# Tuning a minibinder against LolA

The target was the cell envelope biogenesis protein LolA from Candidatus Pelagibacterales.

Target sequence: MIKKIFIISLLFFFSKVSASNKDQIINELKKINNLTFEFEQRINEKEEKGNCTIEYPKKIFCEYYKSNNKILISNGKSLVIKTSDQESYYLYPLDKTPLNLILDKEFLINKIIDLDERIIDESYINYTILENDYEINIFFNKQNFNLVGWQTLDIYQNLNMTFISNLKKNQKIDKKIFNLPNR

Starting binder sequence: NDLEDLFAAHDAWREFARERNLELRRLKVKRERDPDTGGDIYRVRVEAEDDDGEISEYHFTLGPGGSVSFSID

This is the structural model for those sequences.
């Protein structure tokens, strides 16, 4: 006695594997050794613009446009900010800042694997990372999977939003831009 | 240069913090001109966390040649 049952079971359990947004974001992150980009940053209604170069892991150099003398540097250990008010310099241990996590692509990849994405305006893919009392929202372009920004909330509840444009990957860079004194 | 001065202040802080179990959160350096000598002095403000998780602010001054004068609020 032949039954019709065998046909319906096949329709139910066949699924095609396609590249997810997550898989494509991770694959792009794995390819990147350095980034060069322009940024716009907003902290408590103050806006700053500039350009940065990132070399993974944990190296960054930024110049700020409106503050001709404002520079941000990390060599992977210390985060240094020289401000335009002349004679004022700030030093943070990098690992006491949310930037320590943002500048670590292997950390980001490992977190994203286990996170649910949010899609925003059909244009951006967002992941929320909670680590060491930081909340980090990281954003990717849904069409090309490039990094487009991040948002951090510090222990003082200050919201720092960073928007990225004109992204270039794996350019030849002068690594001396990351140098800090070895004291 | 300015970065060398910042890191000299950081070294002075590390020496102070070594026996006190203080964890650096932020170090700020401001360079000023000493009106008496005409040389540079550096005013240093440090936010640091102790073993109990309390954040306090420390102030000190580095003079020419690395001399240290220290004040606590």
């Amino acid at each position: 006695m032949i039954k019709k049952i065998f046909i319906i079971s096949l329709l139910f359990f066949f699924s095609k594997v396609s590249a997810s947004n997550k898989d494509q974001i991770i694959n792009e992150l794995k390819k990147i050794n350095n980034l060069t980009f322009e940024f716009e940053q907003r902290i408590n209604e103050k806006e700053e613009k500039g350009n940065c170069t990132i070399e993974y892991p944990k190296k960054i150099f930024c110049e700020y446009y409106k503050s001709n003398n404002k520079i941000l540097i990390s060599n992977g250990k210390s985060l240094v900010i020289k401000t335009s008010d002349q004679e004022s310099y700030y030093l943070y241990p990098l690992d006491k800042t949310p930037l320590n996590l943002i500048l670590d692509k292997e950390f980001l990849i490992n977190k994203i694997i286990d996170l649910d994405e949010r899609i925003i305006d059909e244009s951006y893919i967002n992941y929320t990372i909670l680590e060491n009392d930081y909340e980090i929202n990281i954003f990717f372009n849904k069409q090309n999977f490039n990094l487009v920004g991040w948002q951090t909330l510090d222990i003082y509840q200050n919201l720092n939003m960073t928007f990225i444009s004109n992204l270039k990957k794996n350019q030849k860079i002068d690594k001396k831009i990351f140098n800090l004194p070895n004291r | 240069n300015d970065l060398e001065d910042l890191f000299a202040a950081h070294d002075a802080w590390r020496e102070f913090a070594r026996e006190r179990n203080l964890e650096l959160r932020r170090l700020k350096v401001k360079r000023e001109r000493d009106p008496d000598t005409g040389g540079d002095i550096y005013r240093v403000r440090v936010e640091a966390e102790d073993d109990d998780g309390e954040i306090s602010e420390y102030h000190f001054t580095l003079g020419p040649g690395g001399s240290v004068s220290f004040s606590i609020d």

Every structure and binding outcome described here came from computation, not from experiment.

## The first strand and the first helix

The first round tested L24W+V29I on the binder's strand. Leu24 rested against target Pro93, and Val29 shared a backbone hydrogen bond with target Tyr89. On a quick pass, the pair seemed to hurt predicted binding badly. The variant could not be placed reliably on the target, so no contacts explained the loss. The starting design remained the parent sequence, the best so far and the basis for the next round.

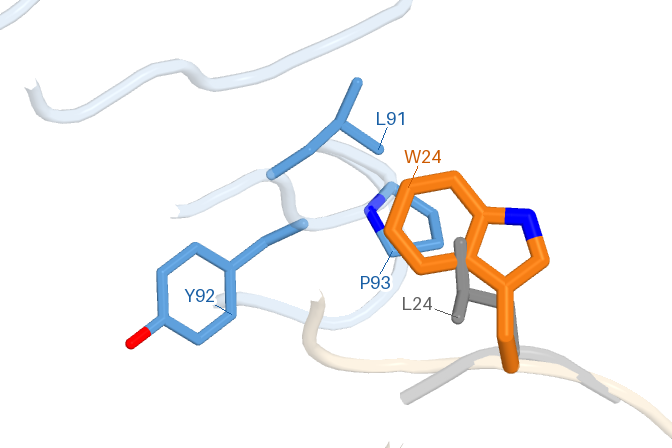
L24W near target Leu91, Tyr92 and Pro93, overlaid on the parent's pose, with the old side chain gray, the new one orange and target residues blue. Dashes in these pictures mark polar contacts in a single prediction; only those that persist from model to model count as bonds in the text.

Round 2 made L3I+R14F in the binder's helix, where Leu3 touched target Pro181 and Arg14 grazed target Arg183. It would seem that this left predicted affinity far lower. Again no dependable complex emerged, and neither mutation could be singled out. Both were dropped.

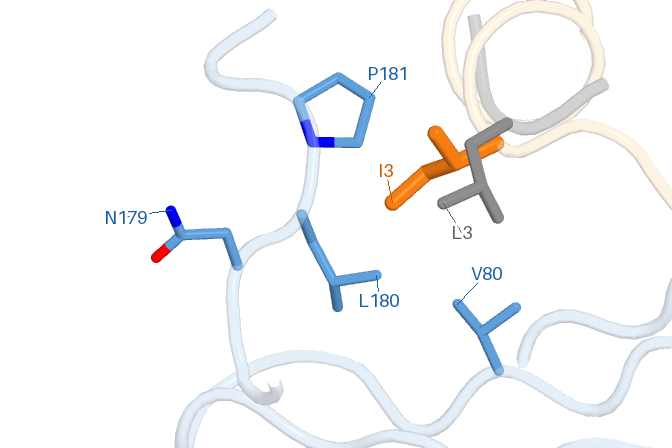
L3I overlaid on the parent's pose, near target Val80, Leu180 and Pro181.

Round 3 tried F7E. The binder's Phe7 nestled among target Val80, Leu91, Leu180, Pro181 and Arg183. In this binder, F7E reduced modelled binding and was discarded. Glu7 only brushed target Asn75 and Ser78, and the binder's Glu4 and Asp11 lost their salt bridges to target Arg183. Burying a carboxylate costs it its surrounding water, so glutamate probably could not fill this largely hydrophobic patch.

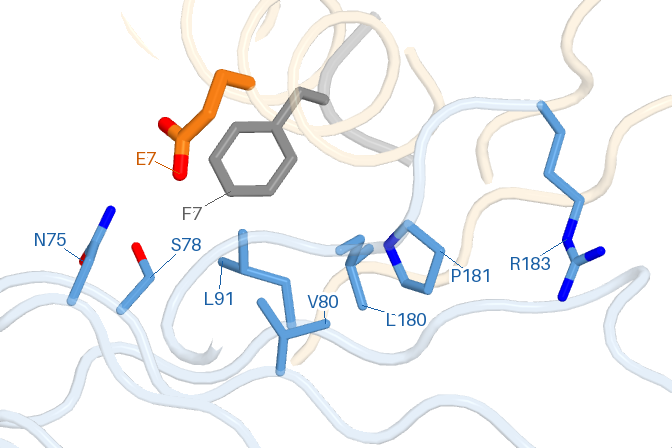
F7E among target Ser78, Val80, Leu91, Leu180, Pro181 and Arg183.

Round 4 brought R25L+K28Y to the binder's strand. Arg25 sat near the similarly charged target Lys96, while Lys28 lay against target Tyr90 and hydrogen-bonded to it. At a glance, the pair seemed to help predicted binding, and it entered the parent sequence. Leu25 lightly touched target Tyr92, Pro93 and Ile155. Tyr28 covered target Ser88 and Tyr90, with a hydrogen bond to the serine. Relief of charge repulsion, broader packing or both may have accounted for the gain.

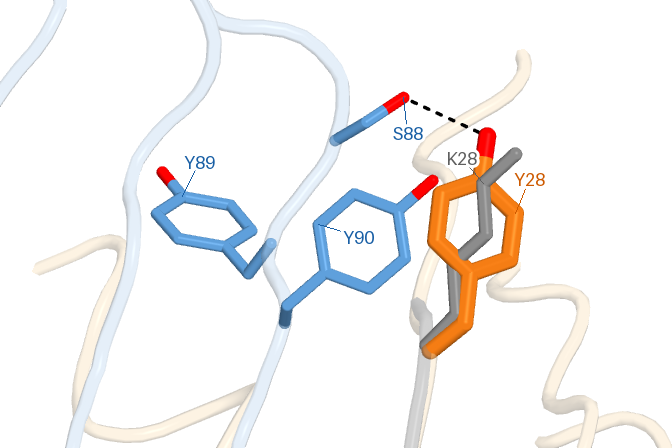
K28Y beside target Ser88, Tyr89 and Tyr90.

Round 5 combined E4A+Y28M. The binder's Glu4 touched target Pro181 and formed a salt bridge with Arg183, while its Tyr28 engaged target Ser88 and Tyr90. Computed affinity appeared to end up lower, and the parent sequence stood. Ala4 made no lasting contact, and Met28 retained only target Tyr90. Each mutation removed a polar interaction along with some packing, so either could have been responsible.

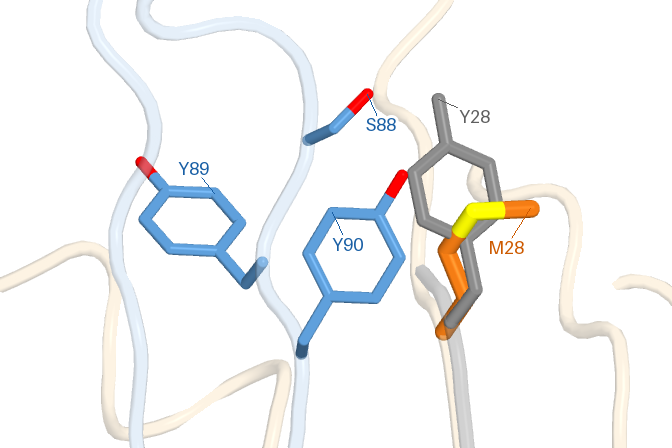
Y28M beside target Ser88, Tyr89 and Tyr90.

Round 6 tested L3Q+E23W. The binder's Leu3 now lay against target Tyr89 and Pro181, and its Glu23 formed a salt bridge with target Lys96. In this binder, the pair sharply reduced predicted binding and was set aside. No trustworthy pose was found, though losing either a hydrophobic contact or a charge pair could plausibly have contributed.

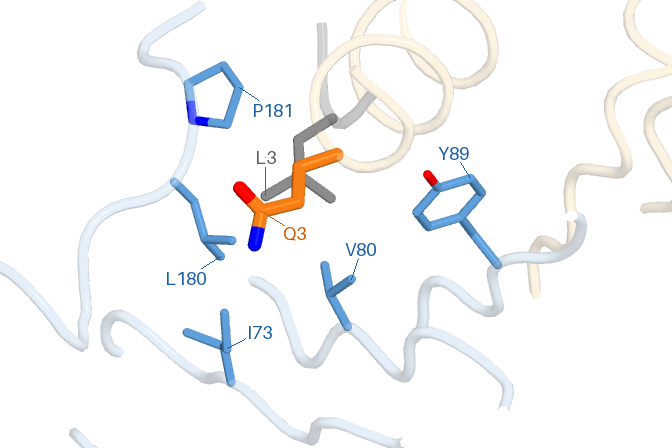
L3Q overlaid on the parent's pose, near target Val80, Tyr89, Leu180 and Pro181.

## Along the paired strands

Round 7 introduced V29P, where the binder's backbone hydrogen-bonded to that of target Tyr89. A quick reading of the prediction suggested that binding suffered greatly, and valine stayed. The variant had no convincing placement on the target. Proline lacks an amide hydrogen and restricts the backbone, so it likely disrupted the pairing between the two strands.

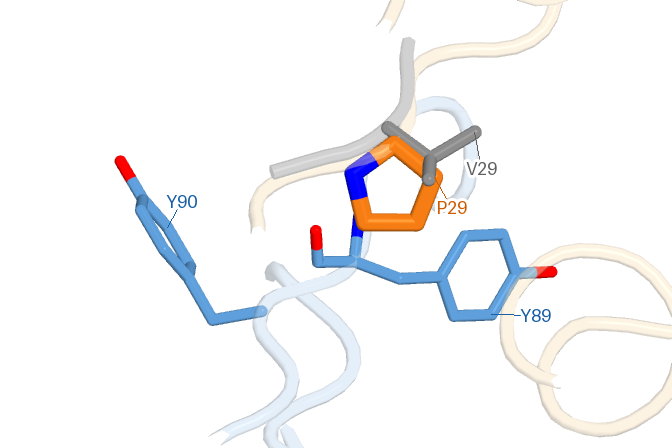
V29P overlaid on the parent's pose, beside target Tyr89 and Tyr90.

Round 8 made L24Y+Y28F. The binder's Leu24 touched target Pro93, and its Tyr28 met target Tyr90 and hydrogen-bonded to Ser88. It would seem that the pair left predicted affinity about where it was, so the parent sequence was retained. Tyr24 spread across target Leu91, Tyr92 and Pro93, while Phe28 kept the packing without the hydrogen bond. Either both changes mattered little, or a gain offset a loss.

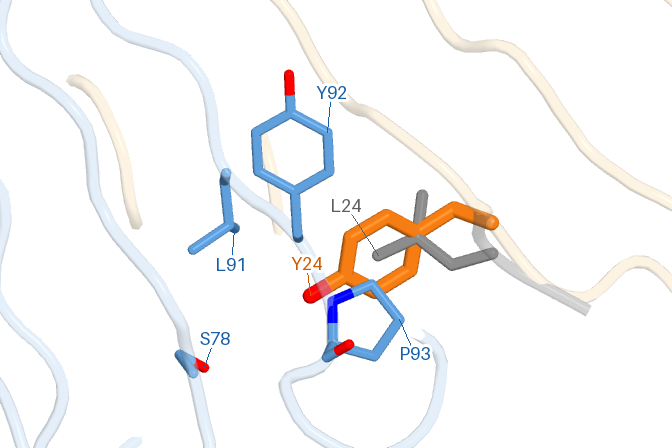
L24Y beside target Leu91, Tyr92 and Pro93.

## The start of the helix

Round 9 tried L3F alone, replacing the binder leucine that touched target Tyr89 and Pro181. In this binder, L3F did not appreciably alter modelled binding and was not kept. Phe3 held both contacts and also reached target Ile71, Ile73, Val80 and Leu180. The site apparently had room for a larger hydrophobic group, but touching more residues did not itself make a better design.

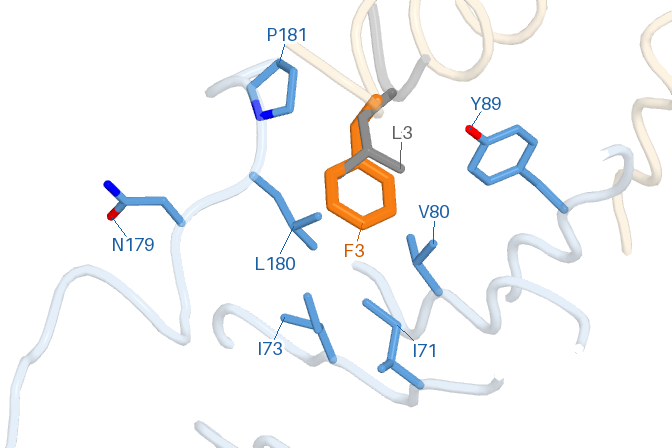
L3F among target Ile71, Ile73, Val80, Tyr89, Leu180 and Pro181.

Round 10 tested E4L, at the binder glutamate that touched target Pro181 and paired with Arg183. On a quick pass, it seemed to hurt predicted binding severely, and it was rejected. The binder shifted, bringing Leu4 against target Ser78, Leu91, Tyr92 and Pro93. New contacts formed, including a salt bridge from binder Asp5 to target Lys77, but binder Asp2, Leu3 and Leu6 lost target Lys82, Pro181 and Val80, respectively. The added hydrophobic surface may have encouraged a poorer arrangement once the glutamate's charge pair was gone.

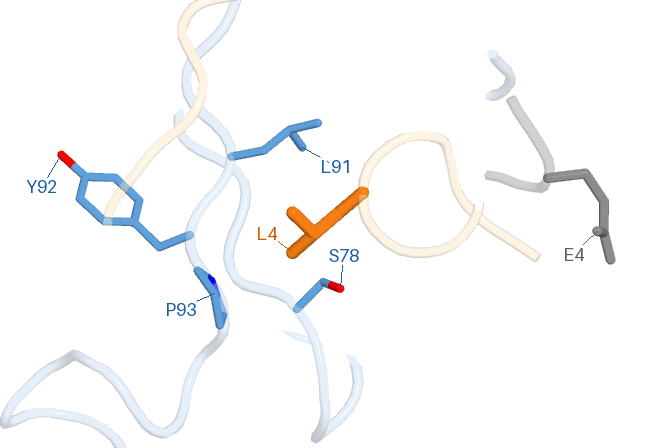
E4L near target Ser78, Leu91, Tyr92 and Pro93, with the parent binder overlaid on the new pose.

## The target's tyrosines and hydrophobic patch

Round 11 made R26M on the binder's strand, where Arg26 lay against target Tyr90 and Tyr92. Predicted affinity appeared to come out higher, and Met26 joined the parent sequence. It touched the same two tyrosines, so the contacts alone did not explain the gain. A flexible, uncharged side chain may have suited the aromatic rings while being less costly to shield from water.

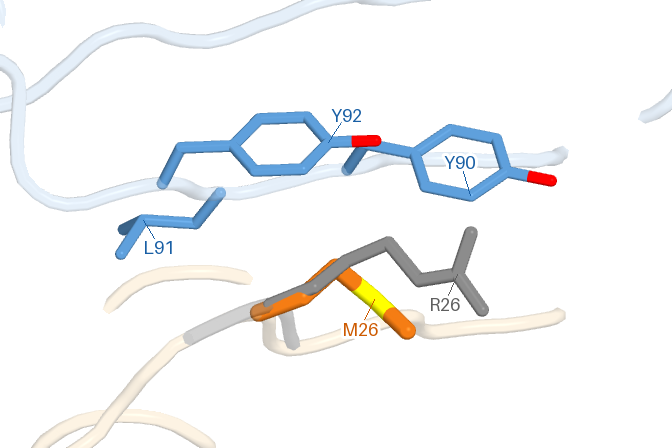
R26M beside target Tyr90, Leu91 and Tyr92.

Round 12 combined F7E+H10Y in the binder's helix. Phe7 occupied the patch around target Val80, Leu91 and Leu180, and His10 touched target Leu91. In this binder, the pair greatly reduced computed binding and was dropped. Neither new residue held a stable contact. Target Arg183 gained a salt bridge to binder Asp2 but lost the one to Glu4. As in round 3, a charge in place of the ring probably loosened the helix, and H10Y may have added to the damage.

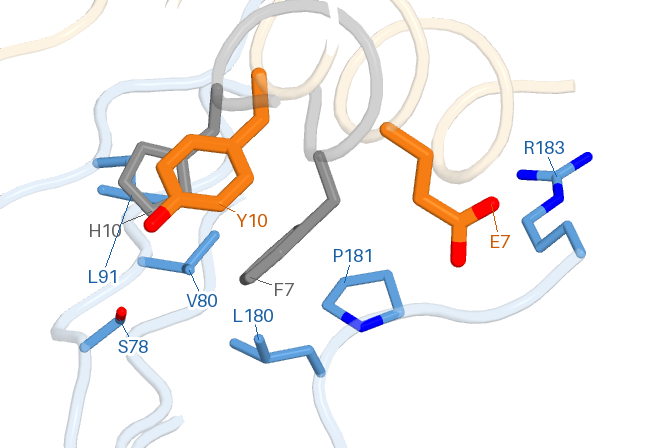
F7E+H10Y near target Val80, Leu91, Leu180, Pro181 and Arg183.

## The edges of the interface

Round 13 tried N1L+F70N, at two binder loop positions without persistent target contacts. A first look suggested that the pair helped predicted binding, and both mutations were carried forward. Leu1 settled against target Glu87, Ser88 and Tyr89, while Asn70 remained unengaged. Binder Leu3 picked up target Tyr89 and Leu180, and binder Lys30 reached target Ser88, although binder Asp2 gave up its bonds to target Lys82 and Tyr89. The new packing near the N-terminus offered a plausible explanation, but neither mutation was tested alone.

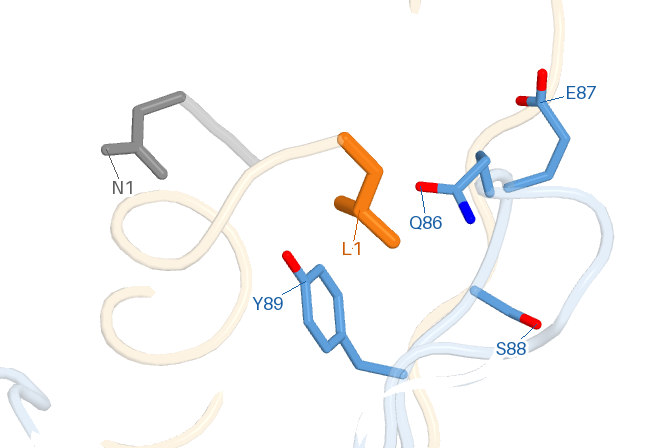
N1L near target Glu87, Ser88 and Tyr89, with the parent binder overlaid on the new pose.

Round 14 tested D11T+L24I. The binder's Asp11 formed a salt bridge with target Arg183, and its Leu24 rested on target Pro93. It would seem that the pair left expected affinity lower, so neither was kept. Thr11 only grazed target Arg183, and Ile24 scarcely reached target Leu91 and Pro93. A new hydrogen bond from binder Arg14 to the backbone of target Arg183 apparently could not make up for the lost charge pair and looser packing.

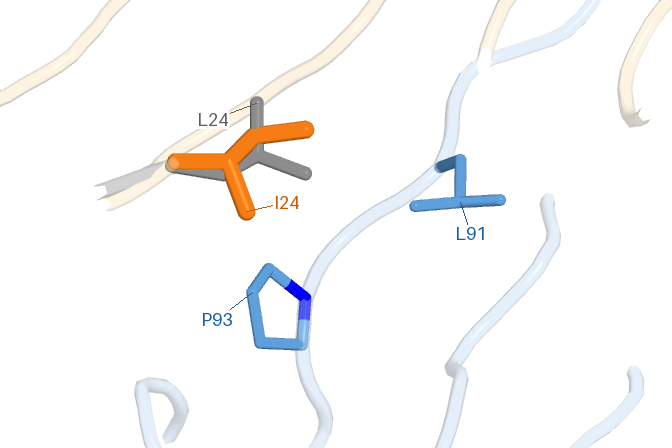
L24I beside target Leu91 and Pro93.

## The helix face and the neighboring strand

Round 15 combined L3F+F7E. The binder's Leu3 touched target Tyr89, Leu180 and Pro181, next to the patch filled by its Phe7. In this binder, the pair reduced predicted binding, and the parent sequence stood. Phe3 touched only target Leu180, Glu7 found no stable partner, and binder Asp11 lost its salt bridge. A ring at position 3 apparently could not stand in for the one at position 7.

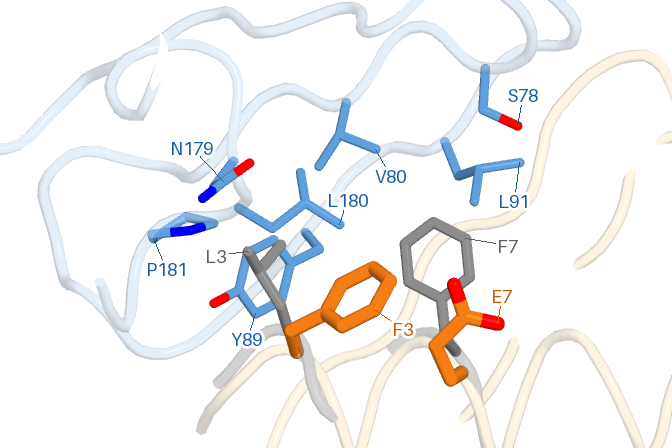
L3F+F7E near target Val80, Tyr89, Leu91, Leu180 and Pro181.

Round 16 made D2G+F7M. The binder's Asp2 by then only brushed target Tyr89, while its Phe7 still spanned the hydrophobic patch. On a quick pass, the pair seemed roughly neutral for predicted binding and was not adopted. Gly2 also brushed target Tyr89. Met7 kept target Leu180, Pro181 and Arg183 but not Val80 or Leu91, and among other shifts, binder His10 gained a hydrogen bond to target Arg183. Unlike glutamate, methionine probably preserved enough nonpolar packing.

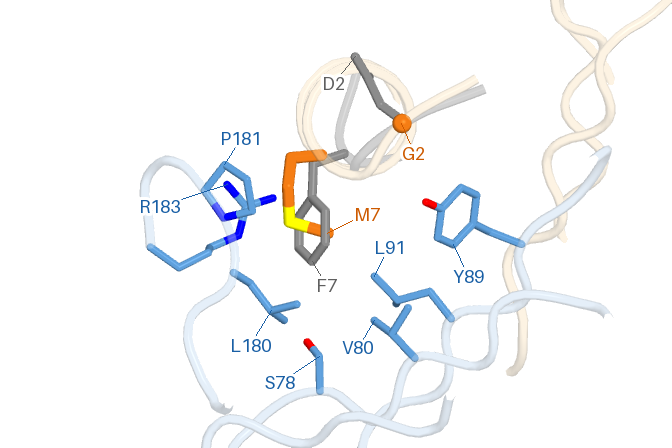
D2G+F7M near target Val80, Tyr89, Leu91, Leu180, Pro181 and Arg183.

Round 17 tried L25W+V29L. The binder's Leu25 skimmed target Tyr92, Pro93 and Lys96, and its Val29 paired with target Tyr89. Modelled affinity appeared to stay about where it was, and the parent sequence was unchanged. Trp25 leaned on target Lys96, and Leu29 preserved the backbone hydrogen bond, presumably because leucine, unlike proline, left the backbone free to pair.

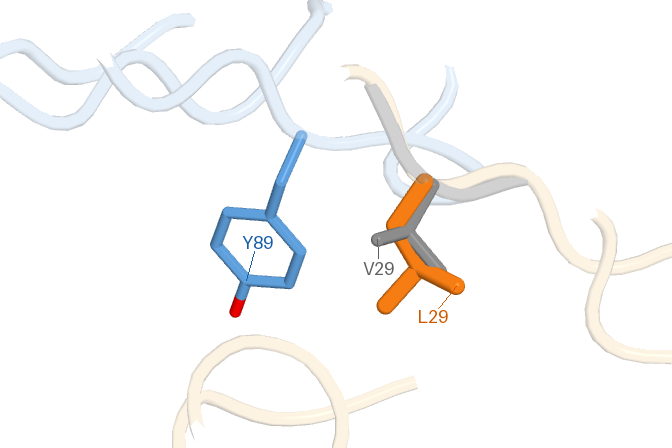
V29L beside target Tyr89.

## The whole interface

The best design was the parent sequence established in round 13, carrying N1L+R25L+R26M+K28Y+F70N. It was predicted to bind far better than the starting design, and its interface was modelled with confidence.

Final binder sequence: LDLEDLFAAHDAWREFARERNLELLMLYVKRERDPDTGGDIYRVRVEAEDDDGEISEYHFTLGPGGSVSNSID

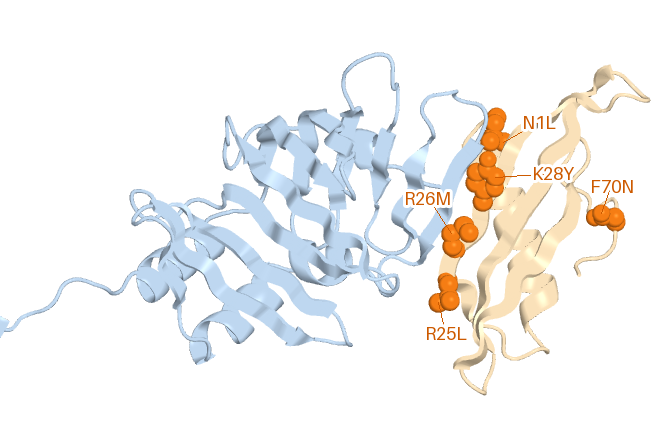
The final complex, with the target pale blue, the binder pale orange and side chains that differ from the start shown as orange spheres.

The predictions favored a binder strand whose Leu27, Val29 and Arg31 paired backbone to backbone with target Leu91, Tyr89 and Glu87. On that strand, they preferred methionine to arginine at position 26, against target Tyr90 and Tyr92, and an uncharged residue at 25 together with an aromatic ring at 28.

They also favored a hydrophobic face made of binder Leu1, Leu3, Leu6 and Phe7, covering target Val80, Tyr89, Leu91, Leu180 and Pro181. Phenylalanine was tolerated at position 3, as was methionine at 7 alongside D2G. Around this core, binder Asp11, Glu23 and Arg31 met opposite charges on target Arg183, Lys96 and Glu87.

The clearest things to avoid in the binder were glutamate at 7, proline at 29 and leucine at 4, even though Glu4 was not among the final contacts. Larger side chains did not reliably raise predicted affinity, and the favored designs matched nonpolar surfaces while keeping the strand pairing intact.